User: The target is a CopG family transcriptional regulator from Microbacterium.
Target sequence: MAAQQARRRGPQPRGDRVGVTMRVPGDHAETYKQRADDLGIPLSSWITLALAEHEGLPVPDYVQKEIRKASAEREAREREQEINMLDLPRSA
Starting nanobody, numbered sequentially along the chain: QVKLEESGGGLVQAGGSLRLSCAASERLFRLYPMAWFRQAPGAEREFVAVIGPVLGKTYYADSVKGRFTISRDNAKVTVYLQMNNLKREDTAVYFCAVGLESNVNFRPEDVDYWGQGTQVTVSS

Backbone model:
Amino acid sequence: MAAQQARRRGPQPRGDRVGVTMRVPGDHAETYKQRADDLGIPLSSWITLALAEHEGLPVPDYVQKEIRKASAEREAREREQEINMLDLPRSA
Amino acid sequence: QVKLEESGGGLVQAGGSLRLSCAASERLFRLYPMAWFRQAPGAEREFVAVIGPVLGKTYYADSVKGRFTISRDNAKVTVYLQMNNLKREDTAVYFCAVGLESNVNFRPEDVDYWGQGTQVTVSS
């Protein structure tokens, strides 16, 4: 078992997780939500990502998958927008 | 296609400074830790510094603390290494690295992409 983490692994896609309830100032929550929206992931996943970075903990596999999915979806939309903005050939 | 391209290496006198850059061709890399490693002749690659993508949290090898500063520019998907007060033991090939499934505490075997490396030579 990894010595720096007491978290148990589960067979579920997200692994074993525990609920955490918190209250934060409203203007801080607005910033947190914006950061999560910028990445296209849930707020709880963004908080997990930020605290993992701060503490030097592994980023959970499910968060990694959310990031990759959101990035792929963003790229697909940008490519589709570029195609839709192309002019049709002119008729002489 | 090259995904990481280092530049800024060269020959410098002891006590001098150099600034390394590493540009990523993949925008996705801005979402992951980016790091510098180095390898002296006949040695294994060793960790130098890493910067996280969310908070900009940095970690340094003890041998470079206080002398080297890692930073990143997410708009350019570029990581920098400012190296001050260079010493002869800093002579090495410096490699940019990205770990797609790593946290800021990754090892060489956790690296998914390496740059080609840039030579830094410190003369006395």
């Amino acid at each position: 078992m990894a010595a720096q983490q007491a978290r148990r692994r589960g067979p579920q896609p997200r692994g074993d997780r525990v609920g955490v309830t918190m209250r934060v100032p409203g203007d801080h929550a607005e910033t947190y939500k914006q950061r999560a929206d910028d990445l296209g992931i849930p707020l709880s996943s963004w908080i997990t990502l930020a605290l993992a970075e701060h503490e030097g903990l592994p980023v959970p596999d499910y968060v990694q998958k959310e990031i990759r999915k959101a990035s792929a979806e963003r790229e697909a939309r940008e490519r589709e927008q570029e195609i839709n903005m192309l002019d049709l050939p002119r008729s002489a | 296609q090259v995904k990481l391209e280092e530049s800024g290496g060269g020959l410098v006198q002891a006590g001098g400074s150099l600034r390394l850059s590493c540009a990523a061709s993949e925008r996705l890399f801005r979402l992951y830790p980016m790091a510098w490693f180095r390898q002296a002749p006949g040695a294994e690659r060793e960790f130098v510094a890493v910067i996280g993508p969310v908070l900009g949290k940095t970690y340094y090898a003890d041998s470079v603390k206080g002398r080297f500063t890692i930073s990143r520019d997410n708009a350019k998907v570029t990581v920098y290494l400012q190296m001050n007060n260079l010493k002869r033991e800093d002579t090495a090939v410096y490699f940019c690295a990205v770990g797609l499934e790593s946290n800021v505490n990754f090892r060489p075997e956790d690296v998914d992409y390496w740059g080609q490396g840039t030579q830094v030579t410190v003369s006395s």

Expert: All structures and outcomes here are computed, not measured.

User: How does asparagine in place of the binder's Leu55 affect the favourability of binding?

Expert: It is predicted to fall sharply. Leu55, in CDR2, rests against the target's helical Ala50, Glu53 and His54, with a backbone hydrogen bond to Glu53. The mutant has no reliable pose, which suggests that a polar amide cannot substitute for leucine's hydrophobic surface here.

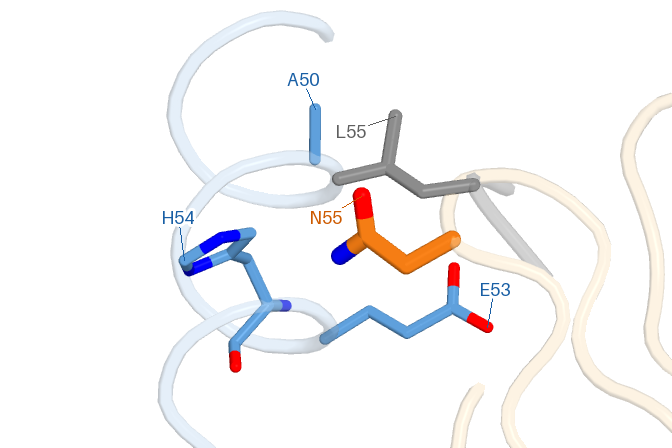
Asparagine in place of Leu55 near target Ala50, Glu53 and His54, with the old side chain gray, the new one orange and target residues blue. The close-ups each come from a single predicted structure, whose polar contacts are dashed; a bond that most other predictions lack is treated as absent in the text.

User: Is a mutant with tyrosine in place of Leu55 and glutamate in place of Asn103 better, worse or the same?

Expert: Much worse, by prediction, and again without a dependable pose. Tyrosine may be too bulky for leucine's site, while the CDR3 replacement puts a charge where Asn103 only grazes the target's Gly56, Leu57 and Pro58. Either could be responsible.

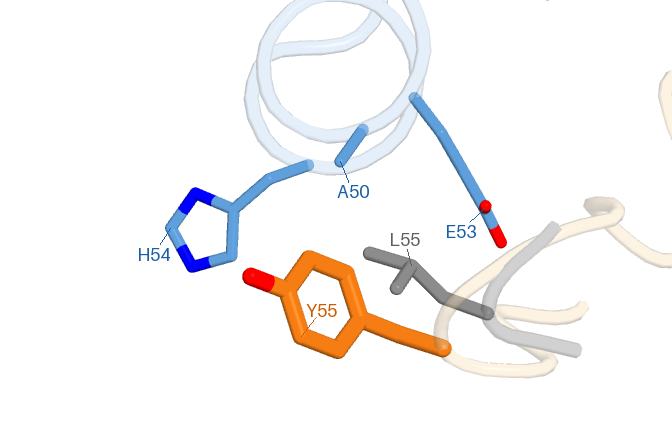
Tyrosine in place of Leu55, with target Ala50, Glu53 and His54.

User: Would asparagine in place of Val54 and aspartate in place of Leu100 loosen the binder's hold?

Expert: Yes, the predicted hold loosens greatly, and no convincing pose emerges. Val54 sits against the target's Trp46, Leu49 and Ala50, a hydrophobic patch ill suited to an amide. Leu100 merely brushes target Gln64, so losing valine is the likelier cause, though it is not tested alone.

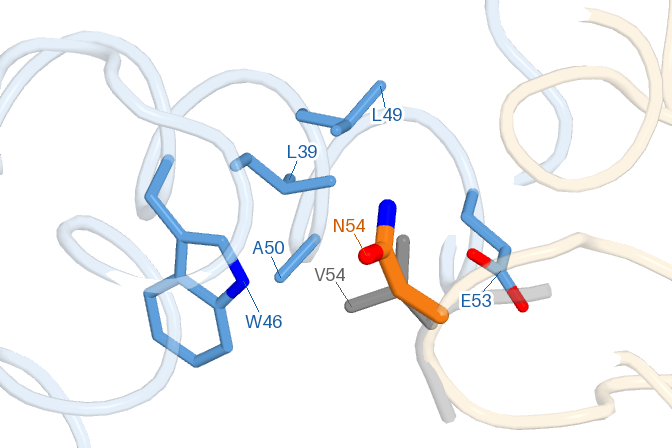
Asparagine in place of Val54, with target Leu39, Trp46, Leu49, Ala50 and Glu53.

User: With leucine in place of Tyr59 and phenylalanine in place of Leu100, does the binder hold on more tightly?

Expert: Seemingly not; its modelled grip stays similar. Tyr59 hydrogen-bonds to the backbone of target His54, whereas leucine makes no lasting contact. The binder's Lys57 picks up a bond to that backbone, perhaps compensating. Phenylalanine, like Leu100, only skims target Gln64. The starting sequence remains the working design.

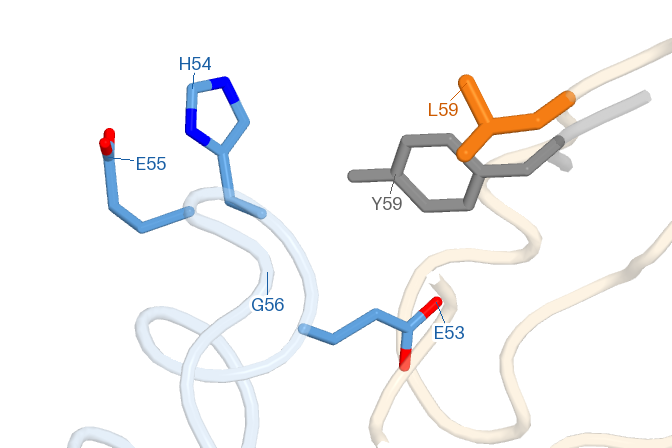
Leucine in place of Tyr59, with target Glu53, His54, Glu55 and Gly56.

User: What would glutamate in place of Gly52 and aspartate in place of Val104 do to binding strength?

Expert: Probably weaken it greatly, as the prediction finds no trustworthy pose. Both original residues lie at the edge of the target's Glu53, so the new carboxylates may be repelled by it. Replacing glycine could also crowd CDR2.

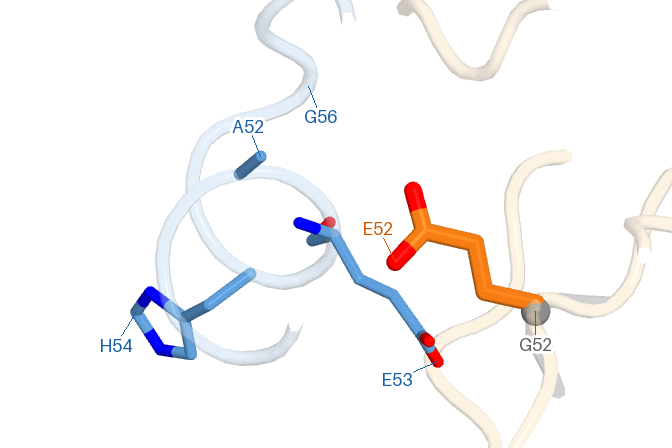
Glutamate in place of Gly52, with the mutant laid onto the earlier pose beside target Ala52, Glu53, His54 and Gly56.

User: Would asparagine in place of the binder's Pro53 be worth keeping?

Expert: Yes, predicted binding improves, and this becomes the working design. Both residues make only glancing contact with target Glu53, so the changes lie elsewhere. The binder's Arg27 gains packing and a salt bridge with target Glu75, and its Lys57 bonds to the backbone of target His54, although Leu55 leaves target Ala50. Removing the rigid proline may let CDR2 settle differently.

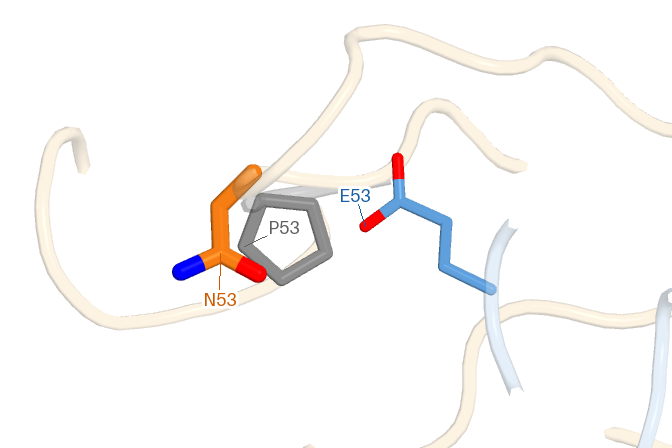
Asparagine in place of Pro53, with target Glu53.

User: How do leucine in place of Asn53 and glutamine in place of Ser102 affect the favourability of binding?

Expert: It goes up in the prediction, and both join the working design. Ser102 hardly reaches target Glu53, but the longer glutamine lies against the target's Leu49, Val59 and Ile67. Leu53 forms a backbone hydrogen bond to target Glu53. The binder's Arg30, Leu55 and Glu101 also gain packing on target Arg74, Ala50 and Gln64 respectively, while some other contacts lapse. Glutamine's reach is a plausible source of the gain, but the replacements come together.

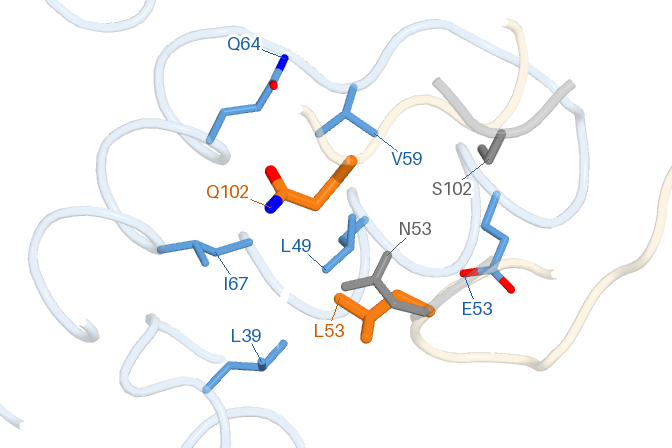
Glutamine in place of Ser102 and leucine in place of Asn53, with the old binder laid onto the new pose beside target Leu39, Leu49, Glu53, Val59, Gln64 and Ile67.

User: Is a mutant with leucine in place of Glu26 and tyrosine in place of Gly52 better, worse or the same?

Expert: It is predicted to be far worse, with no reliable pose. Leucine removes a CDR1 negative charge at the fringe of target Arg74. Tyrosine puts a large ring near target Glu53, where there may be room only for glycine.

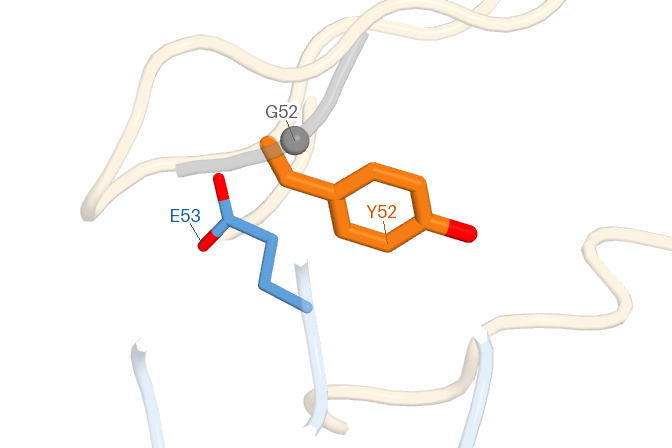
Tyrosine in place of Gly52, with target Glu53.

User: Would glutamate in place of Arg30 and glutamine in place of Leu100 loosen the hold?

Expert: Yes, the computed hold loosens. Arg30 lies close to the target's Arg74, so reversing its charge might seem helpful. However, it also packs against that arginine, and glutamate keeps no stable target contact. Gln100 only brushes target Gln64 and Arg68. The lost packing may outweigh any relief from repulsion.

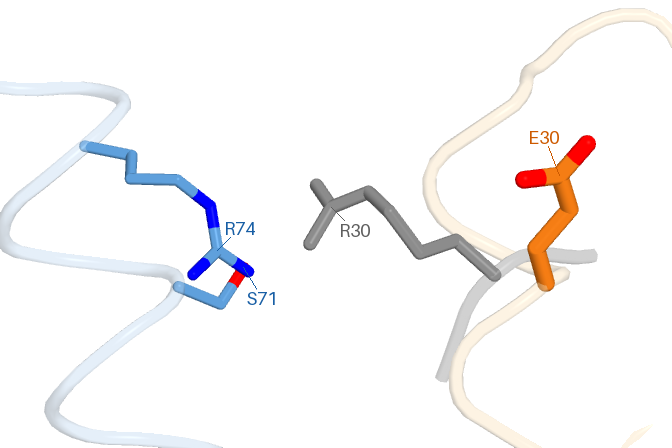
Glutamate in place of Arg30, with target Ser71 and Arg74.

User: With asparagine in place of Leu53 and glutamine in place of Glu101, does the binder hold on more tightly?

Expert: Seemingly yes, by prediction, and this mutant becomes the working design. Asn53 keeps the backbone hydrogen bond to target Glu53, while Gln101 touches target Gln64 more lightly than glutamate does. The binder's Arg27 gains a hydrogen bond to target Ser71 as Leu31 stops packing there. These small shifts do not clearly explain the improvement.

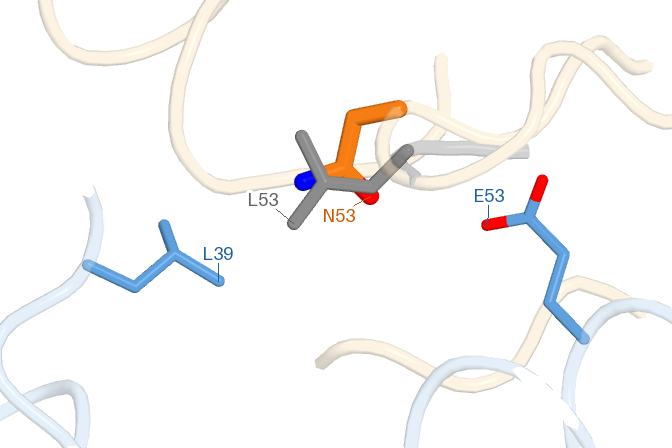
Asparagine in place of Leu53, with target Leu39 and Glu53.

User: What would proline in place of Asn53 and alanine in place of Gln102 do to binding strength?

Expert: Probably weaken it a great deal, according to the prediction. Proline loses the backbone hydrogen bond to target Glu53. Alanine retains contact with target Val59 and the backbone bond that Gln102 now makes to target Gln64, but seems too short for target Leu49 and Ile67. In CDR1, Arg27 and Arg30 also lose interactions with the target's Ser71, Arg74 and Glu75.

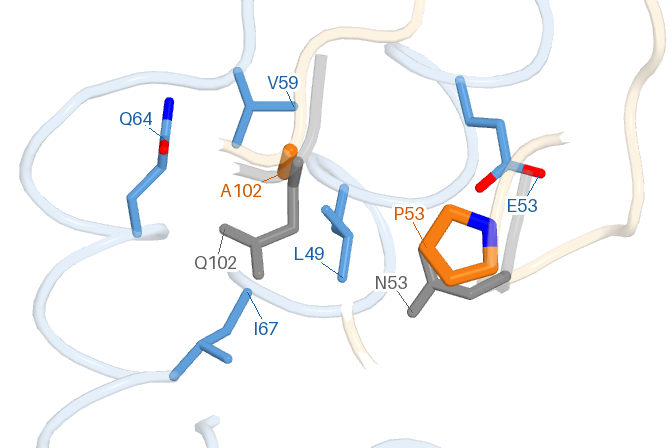
Alanine in place of Gln102 and proline in place of Asn53, with target Leu49, Glu53, Val59, Gln64 and Ile67.

User: Would methionine in place of Gln102 and lysine in place of Val104 be worth keeping?

Expert: No, predicted binding declines steeply, and the binder shifts position. Methionine lies against target Leu49 and Glu53, giving up Val59, Ile67 and the bond to Gln64. Lysine finds no steady partner, although Val104 borders the acidic target Glu53. The binder's Asn53 loses its backbone bond and Leu55 leaves target Ala50. New packing by Leu31 and Tyr59 apparently cannot compensate.

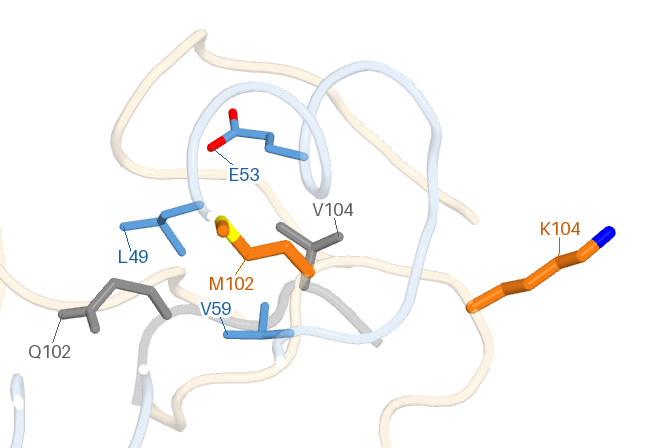
Methionine in place of Gln102 and lysine in place of Val104, with the old binder laid onto the new pose beside target Leu49, Glu53 and Val59.

User: How do glutamine in place of Arg27 and tyrosine in place of Leu55 affect the favourability of binding?

Expert: It is predicted to drop sharply. Gln27 hydrogen-bonds to target Glu75, but lacks arginine's salt bridge and packing there and its bond to target Ser71. Tyr55 keeps contact with target Glu53 and His54, even adding a hydrogen bond to the histidine, but loses Ala50. Neutral hydrogen bonds seem a poor trade for charge pairing and leucine's fit, though the costs cannot be separated.

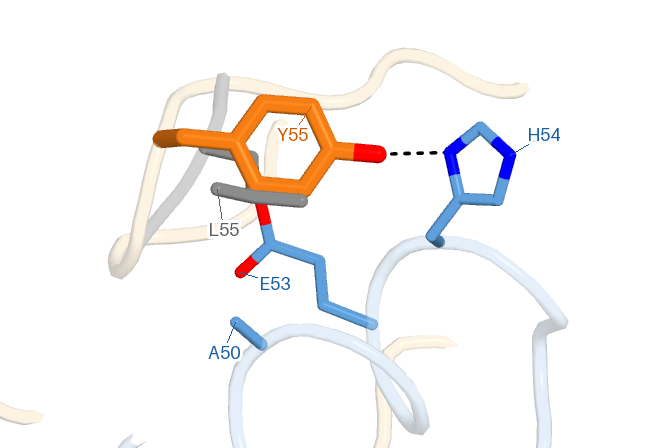
Tyrosine in place of Leu55, with target Ala50, Glu53 and His54.

User: Is a mutant with lysine in place of Leu31 and tryptophan in place of Gly52 better, worse or the same?

Expert: Much worse in the prediction, with no credible pose. Leu31 lightly touches the target's Leu39, Ile67 and Ser71, a largely nonpolar setting for a charge. Tryptophan, like glutamate and tyrosine before it, may crowd binder position 52, although each comes with another replacement.

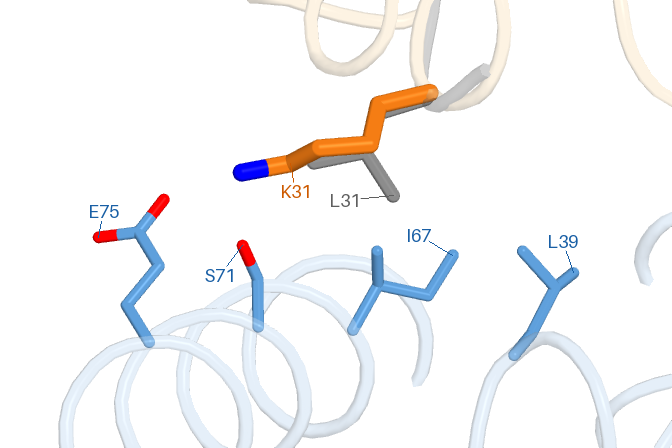
Lysine in place of Leu31, with the mutant laid onto the earlier pose beside target Leu39, Ile67, Ser71 and Glu75.

User: Would histidine in place of Asn53 and serine in place of Gln102 loosen the hold?

Expert: Yes, the modelled hold loosens greatly and the pose moves. Histidine grazes target Leu39, Leu49 and Glu53 without the backbone bond. Serine gives up all of glutamine's packing and its bond to target Gln64. The binder's Arg27 loses target Ser71 and approaches the like-charged Arg74. Weaker anchoring by both CDR2 and CDR3 may allow this drift.

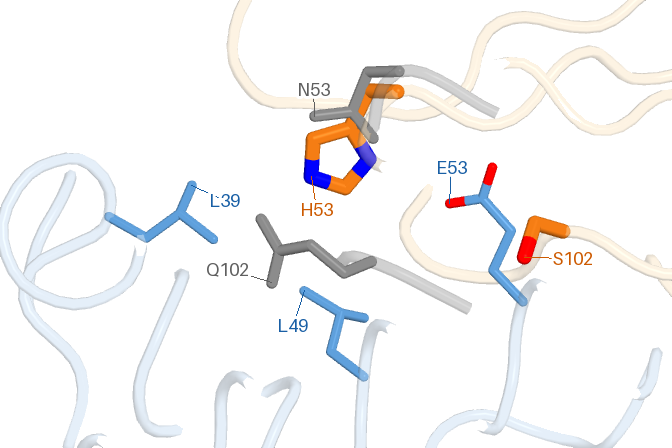
Serine in place of Gln102 and histidine in place of Asn53, with the old binder laid onto the new pose beside target Leu39, Leu49 and Glu53.

User: With glutamine in place of Leu31 and leucine in place of Gln102, does the binder hold on more tightly?

Expert: Seemingly not; its predicted grip loosens greatly. Leu102 packs against the target's Leu49, Val59, Gln64 and Ile67, but lacks the backbone bond to Gln64. Gln31 hydrogen-bonds to target Ser71, while Arg27 loses its own bond there and Arg30 comes away from target Arg74. Either the missing CDR3 bond or the rearranged CDR1 could account for the decline.

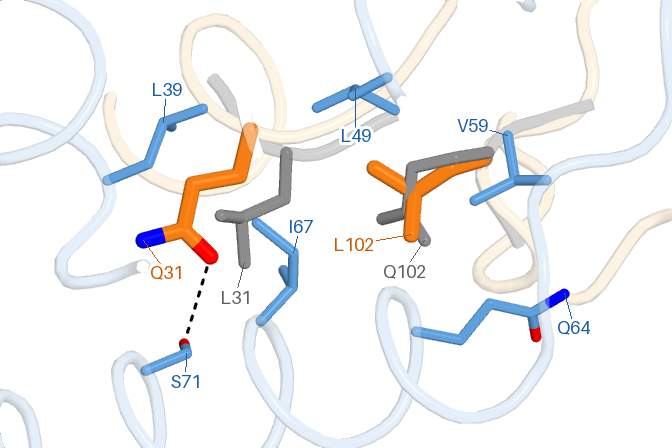
Leucine in place of Gln102 and glutamine in place of Leu31, with target Leu39, Leu49, Val59, Gln64, Ile67 and Ser71.

User: Which design is best overall?

Expert: The working design, with asparagine in place of Pro53 and glutamine in place of both Glu101 and Ser102. It is predicted to bind far better than the start, with moderate confidence in its interface.
Final sequence: QVKLEESGGGLVQAGGSLRLSCAASERLFRLYPMAWFRQAPGAEREFVAVIGNVLGKTYYADSVKGRFTISRDNAKVTVYLQMNNLKREDTAVYFCAVGLQQNVNFRPEDVDYWGQGTQVTVSS

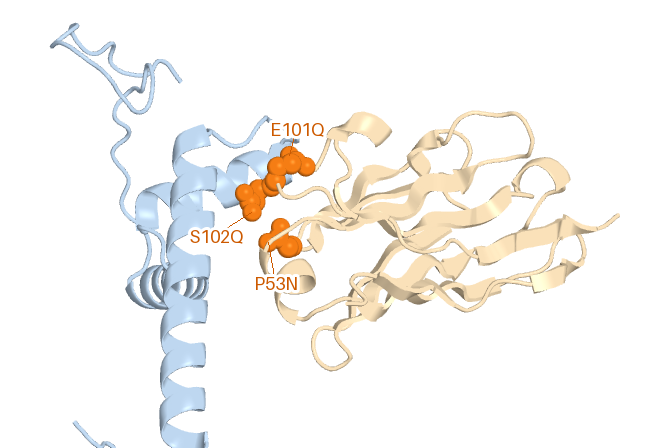
The final complex, with the target pale blue, the binder pale orange and side chains that differ from the start as orange spheres.

User: What does this target want from a binder?

Expert: The predictions favor a CDR2 whose backbone, from Asn53 through Lys57, hydrogen-bonds to target Glu53. Compact hydrophobic side chains flank those bonds: Val54 against target Trp46, Leu49 and Ala50, and Leu55 against Ala50 and His54. Asparagine suits binder position 53 better than proline, and position 52 seems best left as glycine.

In CDR3, they favor Gln102, which reaches target Leu49, Val59 and Ile67 and forms a backbone bond to Gln64. In CDR1, they favor Arg27 pairing with target Glu75, and Glu26 and Arg30 meeting target Arg74 through a salt bridge and packing respectively. Binder positions 59 and 100 tolerate leucine and phenylalanine together.

Most of the cautions rest on paired replacements, but the predictions disfavor asparagine at binder position 54, asparagine or tyrosine at 55, polar residues at 31, charges at 104, and short or purely hydrophobic side chains at 102.